A nanobody against ribosomal protein bL21

An aspartate near the end of the target chain stands out at this site, an acidic side chain on a strand, surrounded by the starting nanobody's CDR2. The target is the large ribosomal subunit protein bL21 of Campylobacter jejuni. All structures and binding effects described here are computed, and none is measured.

Target sequence: MYAIIKHSGKQYKVSVGDELKLDHFEAESKASIEVSEVLAINDKELKVGAPFVAGAKVVLEVINHGKDKKVVIYKKRRRKDSKLKRGFRRQFTRVVVKDIKA

Starting nanobody: QVQLQESGGGLVQAGGSLRLSCAASGSIGYVIFEGWYRQAPGKQRELLASITSLGTTDYADSVKDRFTISRDNAKNTVYLQINSLKPEDTAVYYCNSKQLSEDRELEDYWGQGTQVTVSS

Here is the predicted structure of the unmutated complex.
């Protein structure tokens, strides 16, 4: 059994017990999060939403938060060769899939 | 550390039944998922039945009408009732537990397995 969910504009294929790194959102550790934006569920048969499967939910529990490895991004301003070099670390929220309800 | 110990396997005639047990001991965390798997020689391990922390059960199509998973939280034990056994059910049966530790790390525990042999 798996589901396809949408969170913060991204899609995830999930099964119970999976760990996910989602784009950061404000939540405390141990918080339960219900995702109702379920694009598809595959149990015995594939159910595809239009756009979401009605009544379907995926239950997540927040583990913690963190930052990914630093990514260096260059900005080139005008033809005067001024460039801005800075590092960005993508923030994420780690969650575990507790349940999938169809 | 968590230890899982399967029991209840053995030799049984076709059409018979067994009740497999998976007892957990040690520093048991927050249980997310418990599952029963089997692996026959030369085959990949397959998920047969699962139960979530919220009590949702799921079964493989091949066993759904014959197998039943249940949990006794007081004993930290998960059961698999396996009925109407066929020779093709012969395999090593494993229990699995996915848990969050006190440190909020996802831990994946497996038992050593118990042999089920179904004679014709």
């Amino acid at each position: 059994m798996y589901a396809i969910i949408k969170h913060s504009g991204k899609q995830y294929k999930v099964s119970v017990g999976d760990e996910l790194k989602l784009d950061h959102f404000e939540a405390e550790s141990k918080a339960s999060i219900e995702v109702s934006e379920v694009l598809a569920i595959n149990d015995k048969e594939l159910k595809v939403g239009a756009p979401f499967v009605a009544g379907a939910k995926v239950v997540l529990e927040v583990i913690n938060h963190g930052k990914d490895k630093k990514v260096v991004i260059y900005k080139k301003r005008r033809r005067k060769d001024s460039k801005l070099k800075r590092g960005f670390r993508r923030q994420f929220t780690r969650v575990v899939v507790k349940d999938i309800k169809a | 550390q968590v230890q899982l110990q399967e029991s209840g396997g053995g030799l049984v005639q076709a059409g018979g039944s067994l009740r497999l047990s998976c007892a957990a001991s040690g520093s048991i965390g927050y249980v997310i998922f418990e599952g029963w798997y089997r692996q026959a020689p030369g085959k990949q391990r397959e998920l047969l039945a699962s139960i979530t922390s919220l009590g949702t059960t799921d079964y493989a199509d091949s066993v759904k009408d014959r197998f039943t998973i249940s949990r006794d939280n007081a004993k930290n034990t998960v059961y698999l009732q396996i009925n109407s056994l066929k020779p093709e059910d012969t395999a090593v049966y494993y229990c699995n537990s996915k848990q969050l530790s006190e440190d909020r790390e996802l831990e994946d525990y497996w038992g050593q397995g118990t042999q089920v042999t179904v004679s014709s």

Numbering runs sequentially along each chain, without an antibody scheme. That aspartate is target Asp99. Every change is made to the binder's current lead, initially the starting nanobody.

Step 1. Y30E+K98R alters CDR1 Tyr30, which grazes target Glu61 and Lys98, and CDR3 Lys98, which rests on target Gly17. The pair comes out far ahead in the prediction and becomes the current lead. Glu30 forms a salt bridge with target Lys98 despite the nearby Glu61, while Arg98 hydrogen-bonds to the target's Gly17 backbone. Binder Tyr59 also gains a backbone hydrogen bond to target Lys44. Both new side chains find polar partners, so either could be responsible.

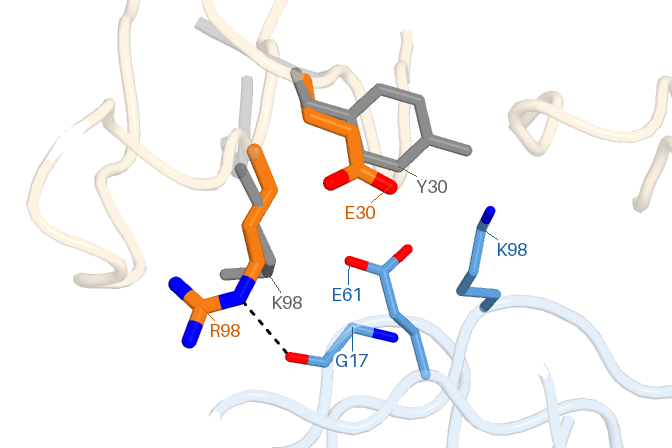
Y30E+K98R beside target Gly17, Glu61 and Lys98, with old side chains gray, new ones orange and target residues blue. The close-ups each come from a single predicted structure, whose polar contacts are dashed; the description keeps to bonds found in a majority of the models.

Step 2. In S53L+L54A+L100R, Ser53 skims target Lys98, Leu54 lies against target Val59 and Asp99, and Leu100 against target Ile63. The combination is predicted to diminish binding greatly. No reliable pose emerges. Losing both leucine contacts is a plausible cause, though added bulk at 53 could also matter.

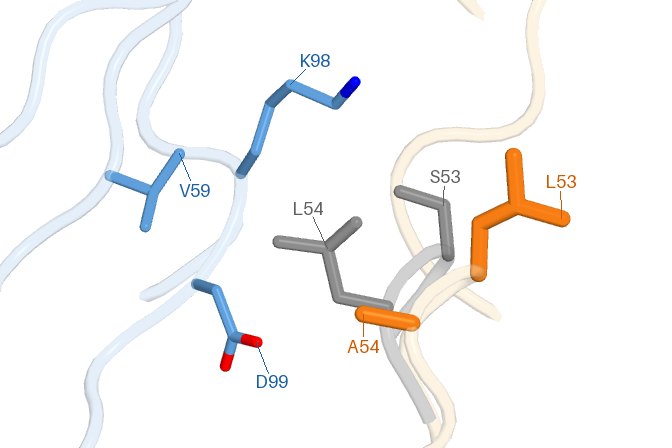
L54A and S53L overlaid on the earlier pose, near target Val59, Lys98 and Asp99.

Step 3. Y59F+L106F changes the tyrosine with the backbone bond to target Lys44, and the CDR3 leucine covering target Glu19 and Val96. This variant falls far behind in the prediction. Phe59 has no lasting contact, and Phe106 extends to target Gly17, while binder Glu105 loses its salt bridge to target Arg94. The larger ring may displace this stretch of CDR3.

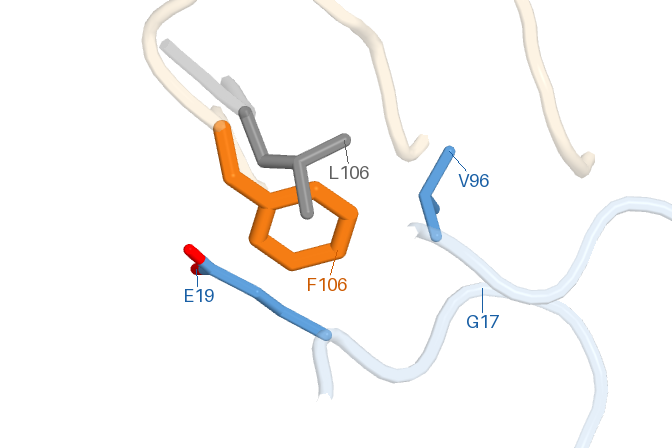
L106F with target Gly17, Glu19 and Val96.

Step 4. D58K reverses the charge of a CDR2 residue that pairs with target Lys44 but sits close to target Asp43. Predicted binding is essentially unchanged, and the current lead stays. Lys58 bridges to Asp43 and leans on target Met1, while the backbone bond from binder Tyr59 disappears. Trading one ionic partner for another seems to break even.

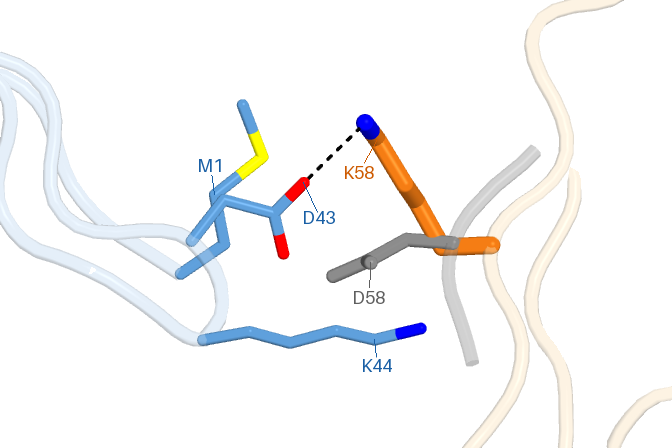
D58K among target Met1, Asp43 and Lys44.

Step 5. T52S+T56F+R104T replaces the threonines that hydrogen-bond to target Asp99, along with an arginine that pairs with target Glu61, bonds to the Val62 backbone and lies along Lys30 and Ile63. The prediction puts it far behind. Ser52 only brushes the surface, and Phe56 rests on target Asp99 and Lys101 without a hydrogen bond. Thr104 bonds to target Arg94, which loses binder Glu105. Although binder Glu30 gains a bridge to target Lys30, that probably cannot repay so many lost polar contacts.

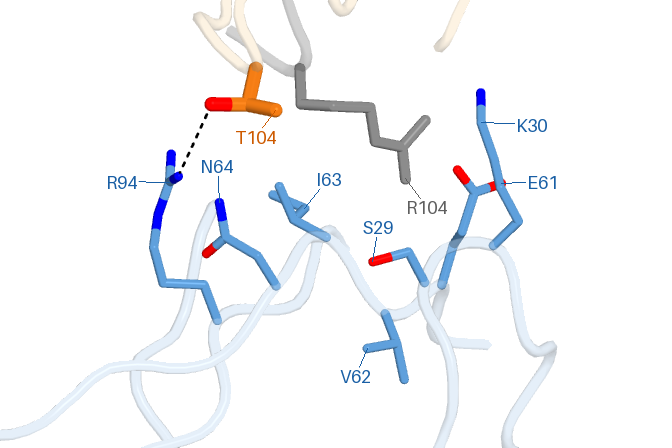
R104T with target Lys30, Glu61, Val62, Ile63 and Arg94.

Step 6. D108N removes a charge from a CDR3 residue with no persistent target contact. The result is level with the current lead in the prediction, and the change is not kept. Asn108 also stays clear of the target, which likely explains the indifference.

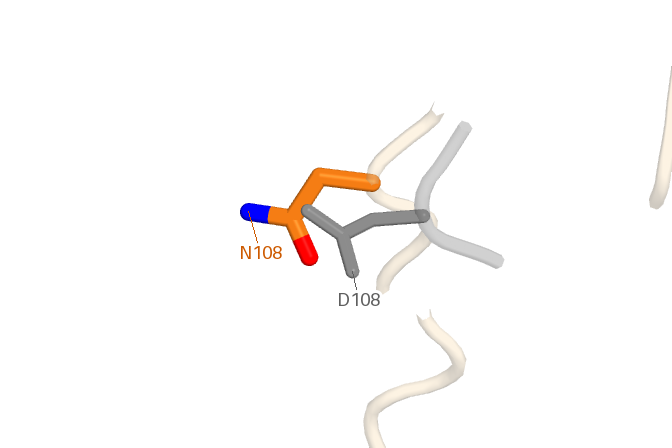
D108N, with no target residue close enough to draw.

Step 7. S53G+Y59F trims the serine that skims target Lys98 and takes the hydroxyl from the tyrosine beside target Lys44. Predicted binding hardly moves, so neither is carried forward. Phe59 retains the backbone bond, Gly53 makes no lasting contact, and binder Leu54 now reaches target Lys98 as Thr52 eases off target Asp99. Since Y59F is tolerated here, L106F becomes the likelier culprit in step 3.

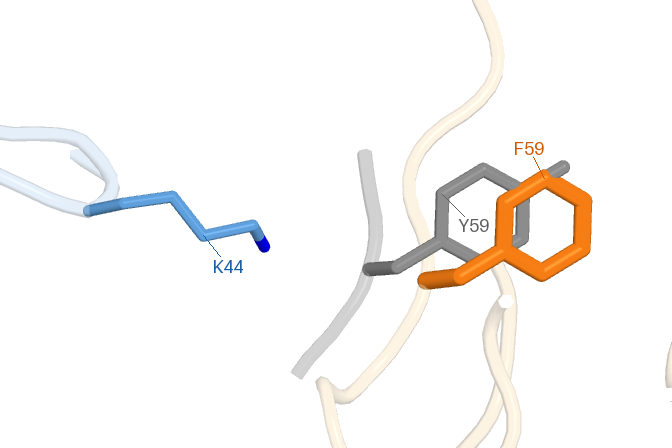
Y59F next to target Lys44.

Step 8. L54Y+D58K+R98F alters the leucine on target Val59 and Asp99, the aspartate between target Asp43 and Lys44, and the arginine bonded to target Gly17. Together they are predicted to diminish binding sharply, and the model finds no convincing pose. D58K was neutral alone, so suspicion falls on the aromatic rings. Phenylalanine at 98 cannot donate arginine's hydrogen bond.

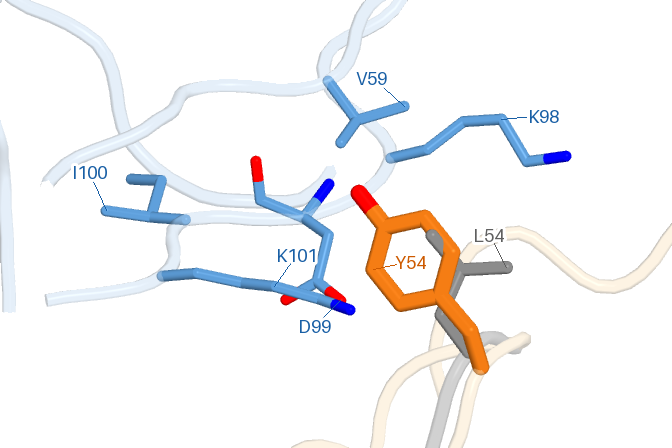
L54Y overlaid on the earlier pose, near target Val59, Lys98, Asp99 and Lys101.

Step 9. L54I+L106H replaces two leucines, one against target Val59 and Asp99, the other against target Glu19 and Val96. The variant comes out far behind in the prediction, with its placement uncertain. Isoleucine branches closer to the backbone and histidine is flat and polar, so either may fit poorly against a target valine.

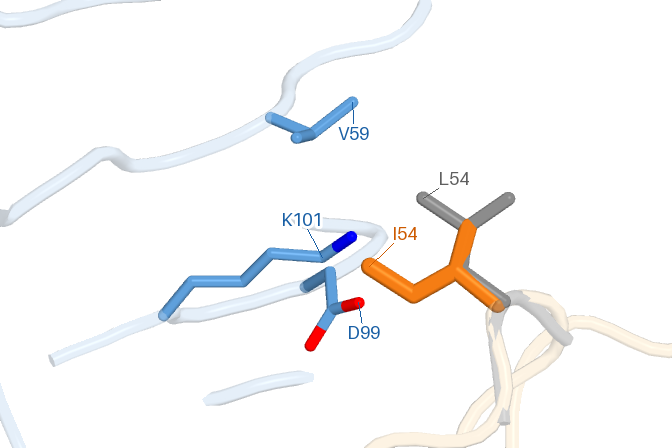
L54I overlaid on the earlier pose, with target Val59, Asp99 and Lys101.

Step 10. E30Y+F33Y+L54Y puts tyrosine in place of the glutamate paired with target Lys98, the phenylalanine on target Val16 and the leucine on target Val59 and Asp99. It is predicted to diminish binding. Tyr30 and Tyr54 both hydrogen-bond to target Lys98, and Tyr33 spreads onto target Gly17, but the salt bridges of binder positions 30 and 105 are gone. Neutral hydrogen bonds may be a poor exchange for them. Tyr54 allows a pose here, pointing toward R98F in step 8.

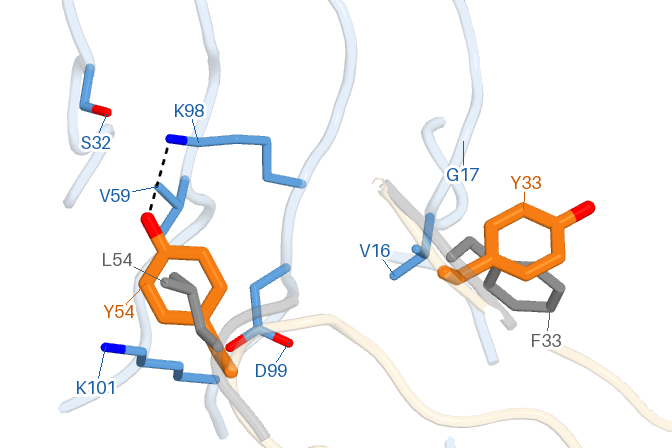
L54Y and F33Y with target Val16, Gly17, Val59, Lys98 and Asp99.

Step 11. L54H+T56N changes two neighbors of target Asp99: Leu54, which also touches target Val59, and Thr56, which supplies a hydrogen bond. The prediction leaves this pair far behind. Asn56 keeps that bond, but His54 leaves Val59 for target Lys98, and binder Tyr59 loses its backbone bond. The missing nonpolar contact with Val59 is a reasonable suspect.

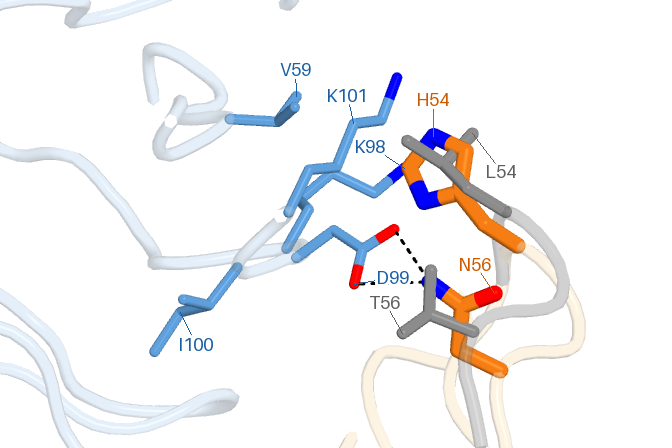
L54H+T56N near target Val59, Lys98 and Asp99.

Step 12. E30G+R104F+L106T removes the side chains that pair with target Lys98 and Glu61, and shrinks the one covering target Glu19 and Val96. A large drop in binding is predicted, without a dependable pose. With ionic and nonpolar contacts removed together, no single change can be blamed.

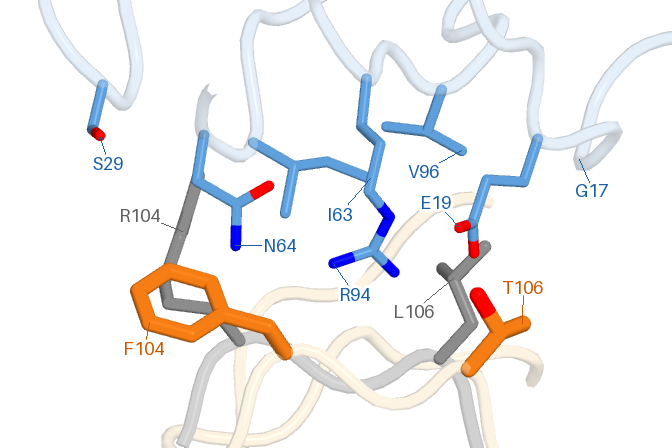
R104F and L106T with target Glu19, Ile63, Arg94 and Val96.

Step 13. L106A cuts the leucine on target Glu19 and Val96 back to a methyl group. On its own, it is predicted to diminish binding severely, and the nanobody no longer docks convincingly. Leu106 thus appears to be an anchor. Variants carrying phenylalanine, histidine or threonine here also fared badly, consistent with a need for leucine's shape as well as its nonpolar surface.

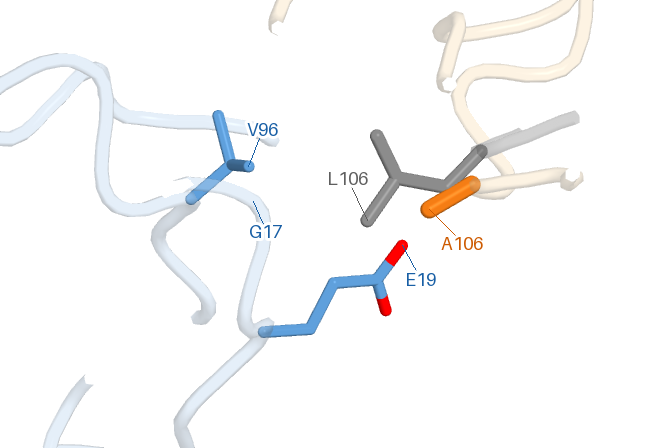
L106A facing target Gly17, Glu19 and Val96.

Step 14. T52V+S53L+R104A involves Thr52, on target Val16 and bonded to Asp99; Ser53, near target Lys98; and Arg104, which spans target Lys30 and Glu61 through Ile63. The design lands far behind in the prediction, with no trustworthy pose. Valine lacks threonine's hydroxyl and alanine lacks arginine's reach and charge, so lost polar anchoring is likely, though Leu53 may contribute.

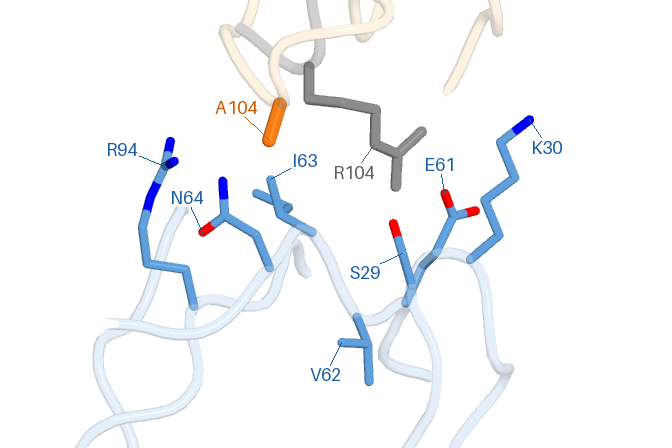
R104A overlaid on the earlier pose, with target Lys30, Glu61, Val62 and Ile63.

Step 15. F33R swaps the CDR1 ring resting on target Val16 for a long, charged side chain. It is predicted to boost binding and becomes the current lead. Arg33 still lies against Val16, presumably through its aliphatic stem. No new salt bridge or hydrogen bond appears, so the contacts do not explain the gain.

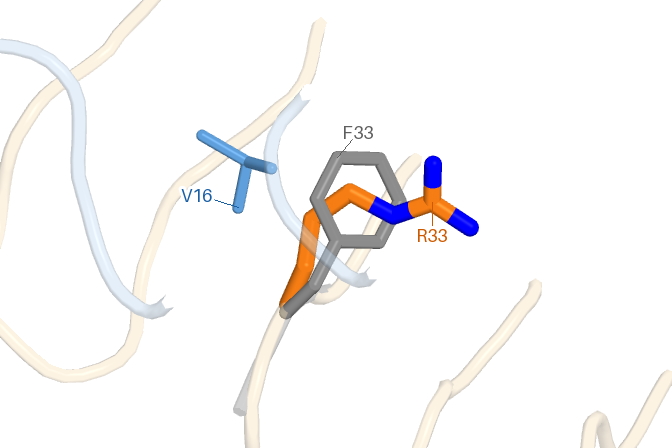
F33R against target Val16.

Step 16. D58K+S101D+D108N changes the aspartate near target Asp43 and two CDR3 residues without lasting target contacts. The set comes out ahead in the prediction, and all three are carried forward. Lys58 bridges to Asp43 and touches target Met1, while Asp101 and Asn108 stay off the target. Binder Thr52 gains a hydrogen bond to target Asp99, and Arg104 adds bonds to target Ser29 and the Ile63 backbone. D58K and D108N were each neutral on the earlier lead, so the gain may come from S101D or from the combination with Arg33.

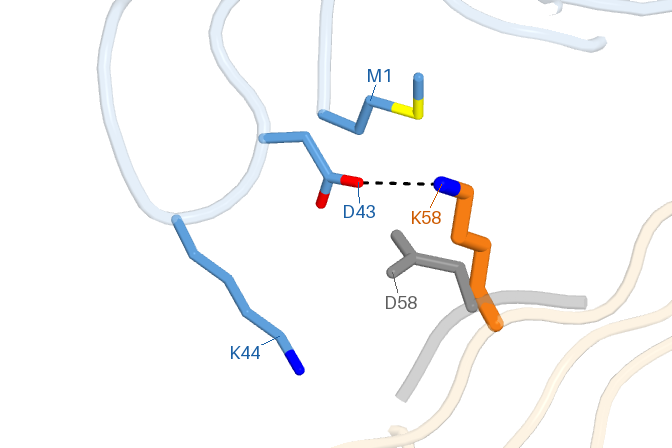
D58K with target Met1, Asp43 and Lys44.

Step 17. T56N+R104M+E105W replaces the threonine bonded to target Asp99, the arginine engaging target Ser29, Lys30 and Glu61 through Ile63, and the glutamate paired with target Arg94 near Glu19. Predicted binding diminishes steeply, and no clear pose remains. Asn56 could still bond to Asp99 in step 11, so losing the adjacent CDR3 salt bridges seems the likelier cause.

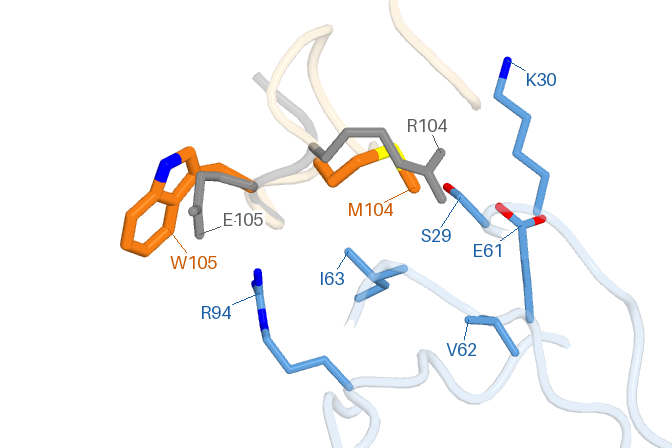
R104M and E105W overlaid on the earlier pose, near target Glu61, Ile63 and Arg94.

Step 18. Y59L replaces a tyrosine that now only grazes target Lys44. The prediction is about even, and the current lead stays. Leu59 makes the same marginal contact. Binder Arg104 loses its bond to target Ser29 and Glu105 moves away from target Glu19, shifts that may be minor or may offset each other.

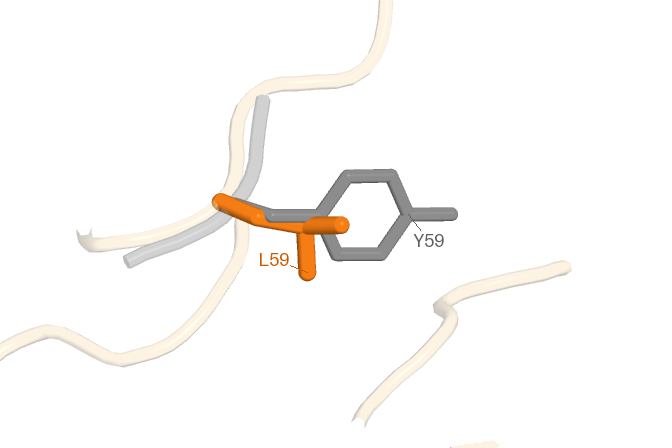
Y59L, with no target residue near enough to show.

The best design overall is that of step 16, carrying Y30E+F33R+D58K+K98R+S101D+D108N. It comes out far ahead of the start in the prediction, with a confidently modelled interface.

Final nanobody: QVQLQESGGGLVQAGGSLRLSCAASGSIGEVIREGWYRQAPGKQRELLASITSLGTTKYADSVKDRFTISRDNAKNTVYLQINSLKPEDTAVYYCNSRQLDEDRELENYWGQGTQVTVSS

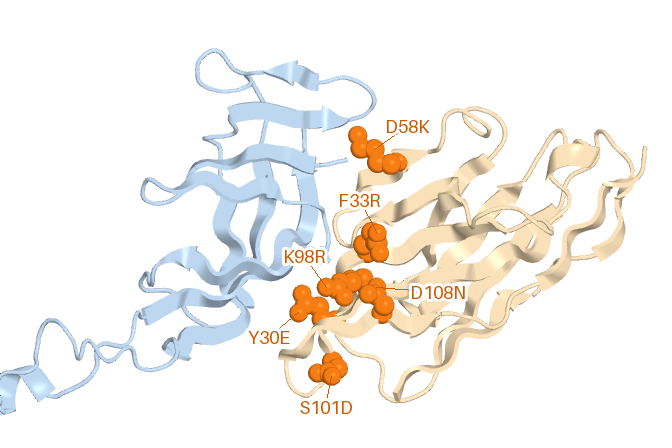
The final complex, with the target pale blue, the binder pale orange and side chains differing from the start as orange spheres.

The predictions favor a binder that covers the target's exposed nonpolar residues and pairs with the charges around them. The clearest requirement is leucine at binder 106, over target Val96 and Glu19. Binder Leu54 on target Val59, Leu100 on Ile63 and Ile32 on Val96 complete the nonpolar contacts, though Leu54 and Leu100 were only changed in combinations and Ile32 was never changed.

Around these, the favored design has threonines at 52 and 56 for target Asp99, Arg104 for target Glu61 and the adjoining backbone, and Glu105 for target Arg94. Binder Glu30 meets target Lys98, Arg98 bonds to the target's Gly17 backbone, and Lys58 and Asp61 face target Asp43 and Lys44. At binder 33, arginine is preferred to phenylalanine for unclear reasons, while 59 and 108 tolerate the substitutions tried. The predictions argue against shrinking or reshaping the contact leucines, removing the hydrogen bonds to target Asp99, and exchanging paired charges for aromatic or other uncharged side chains.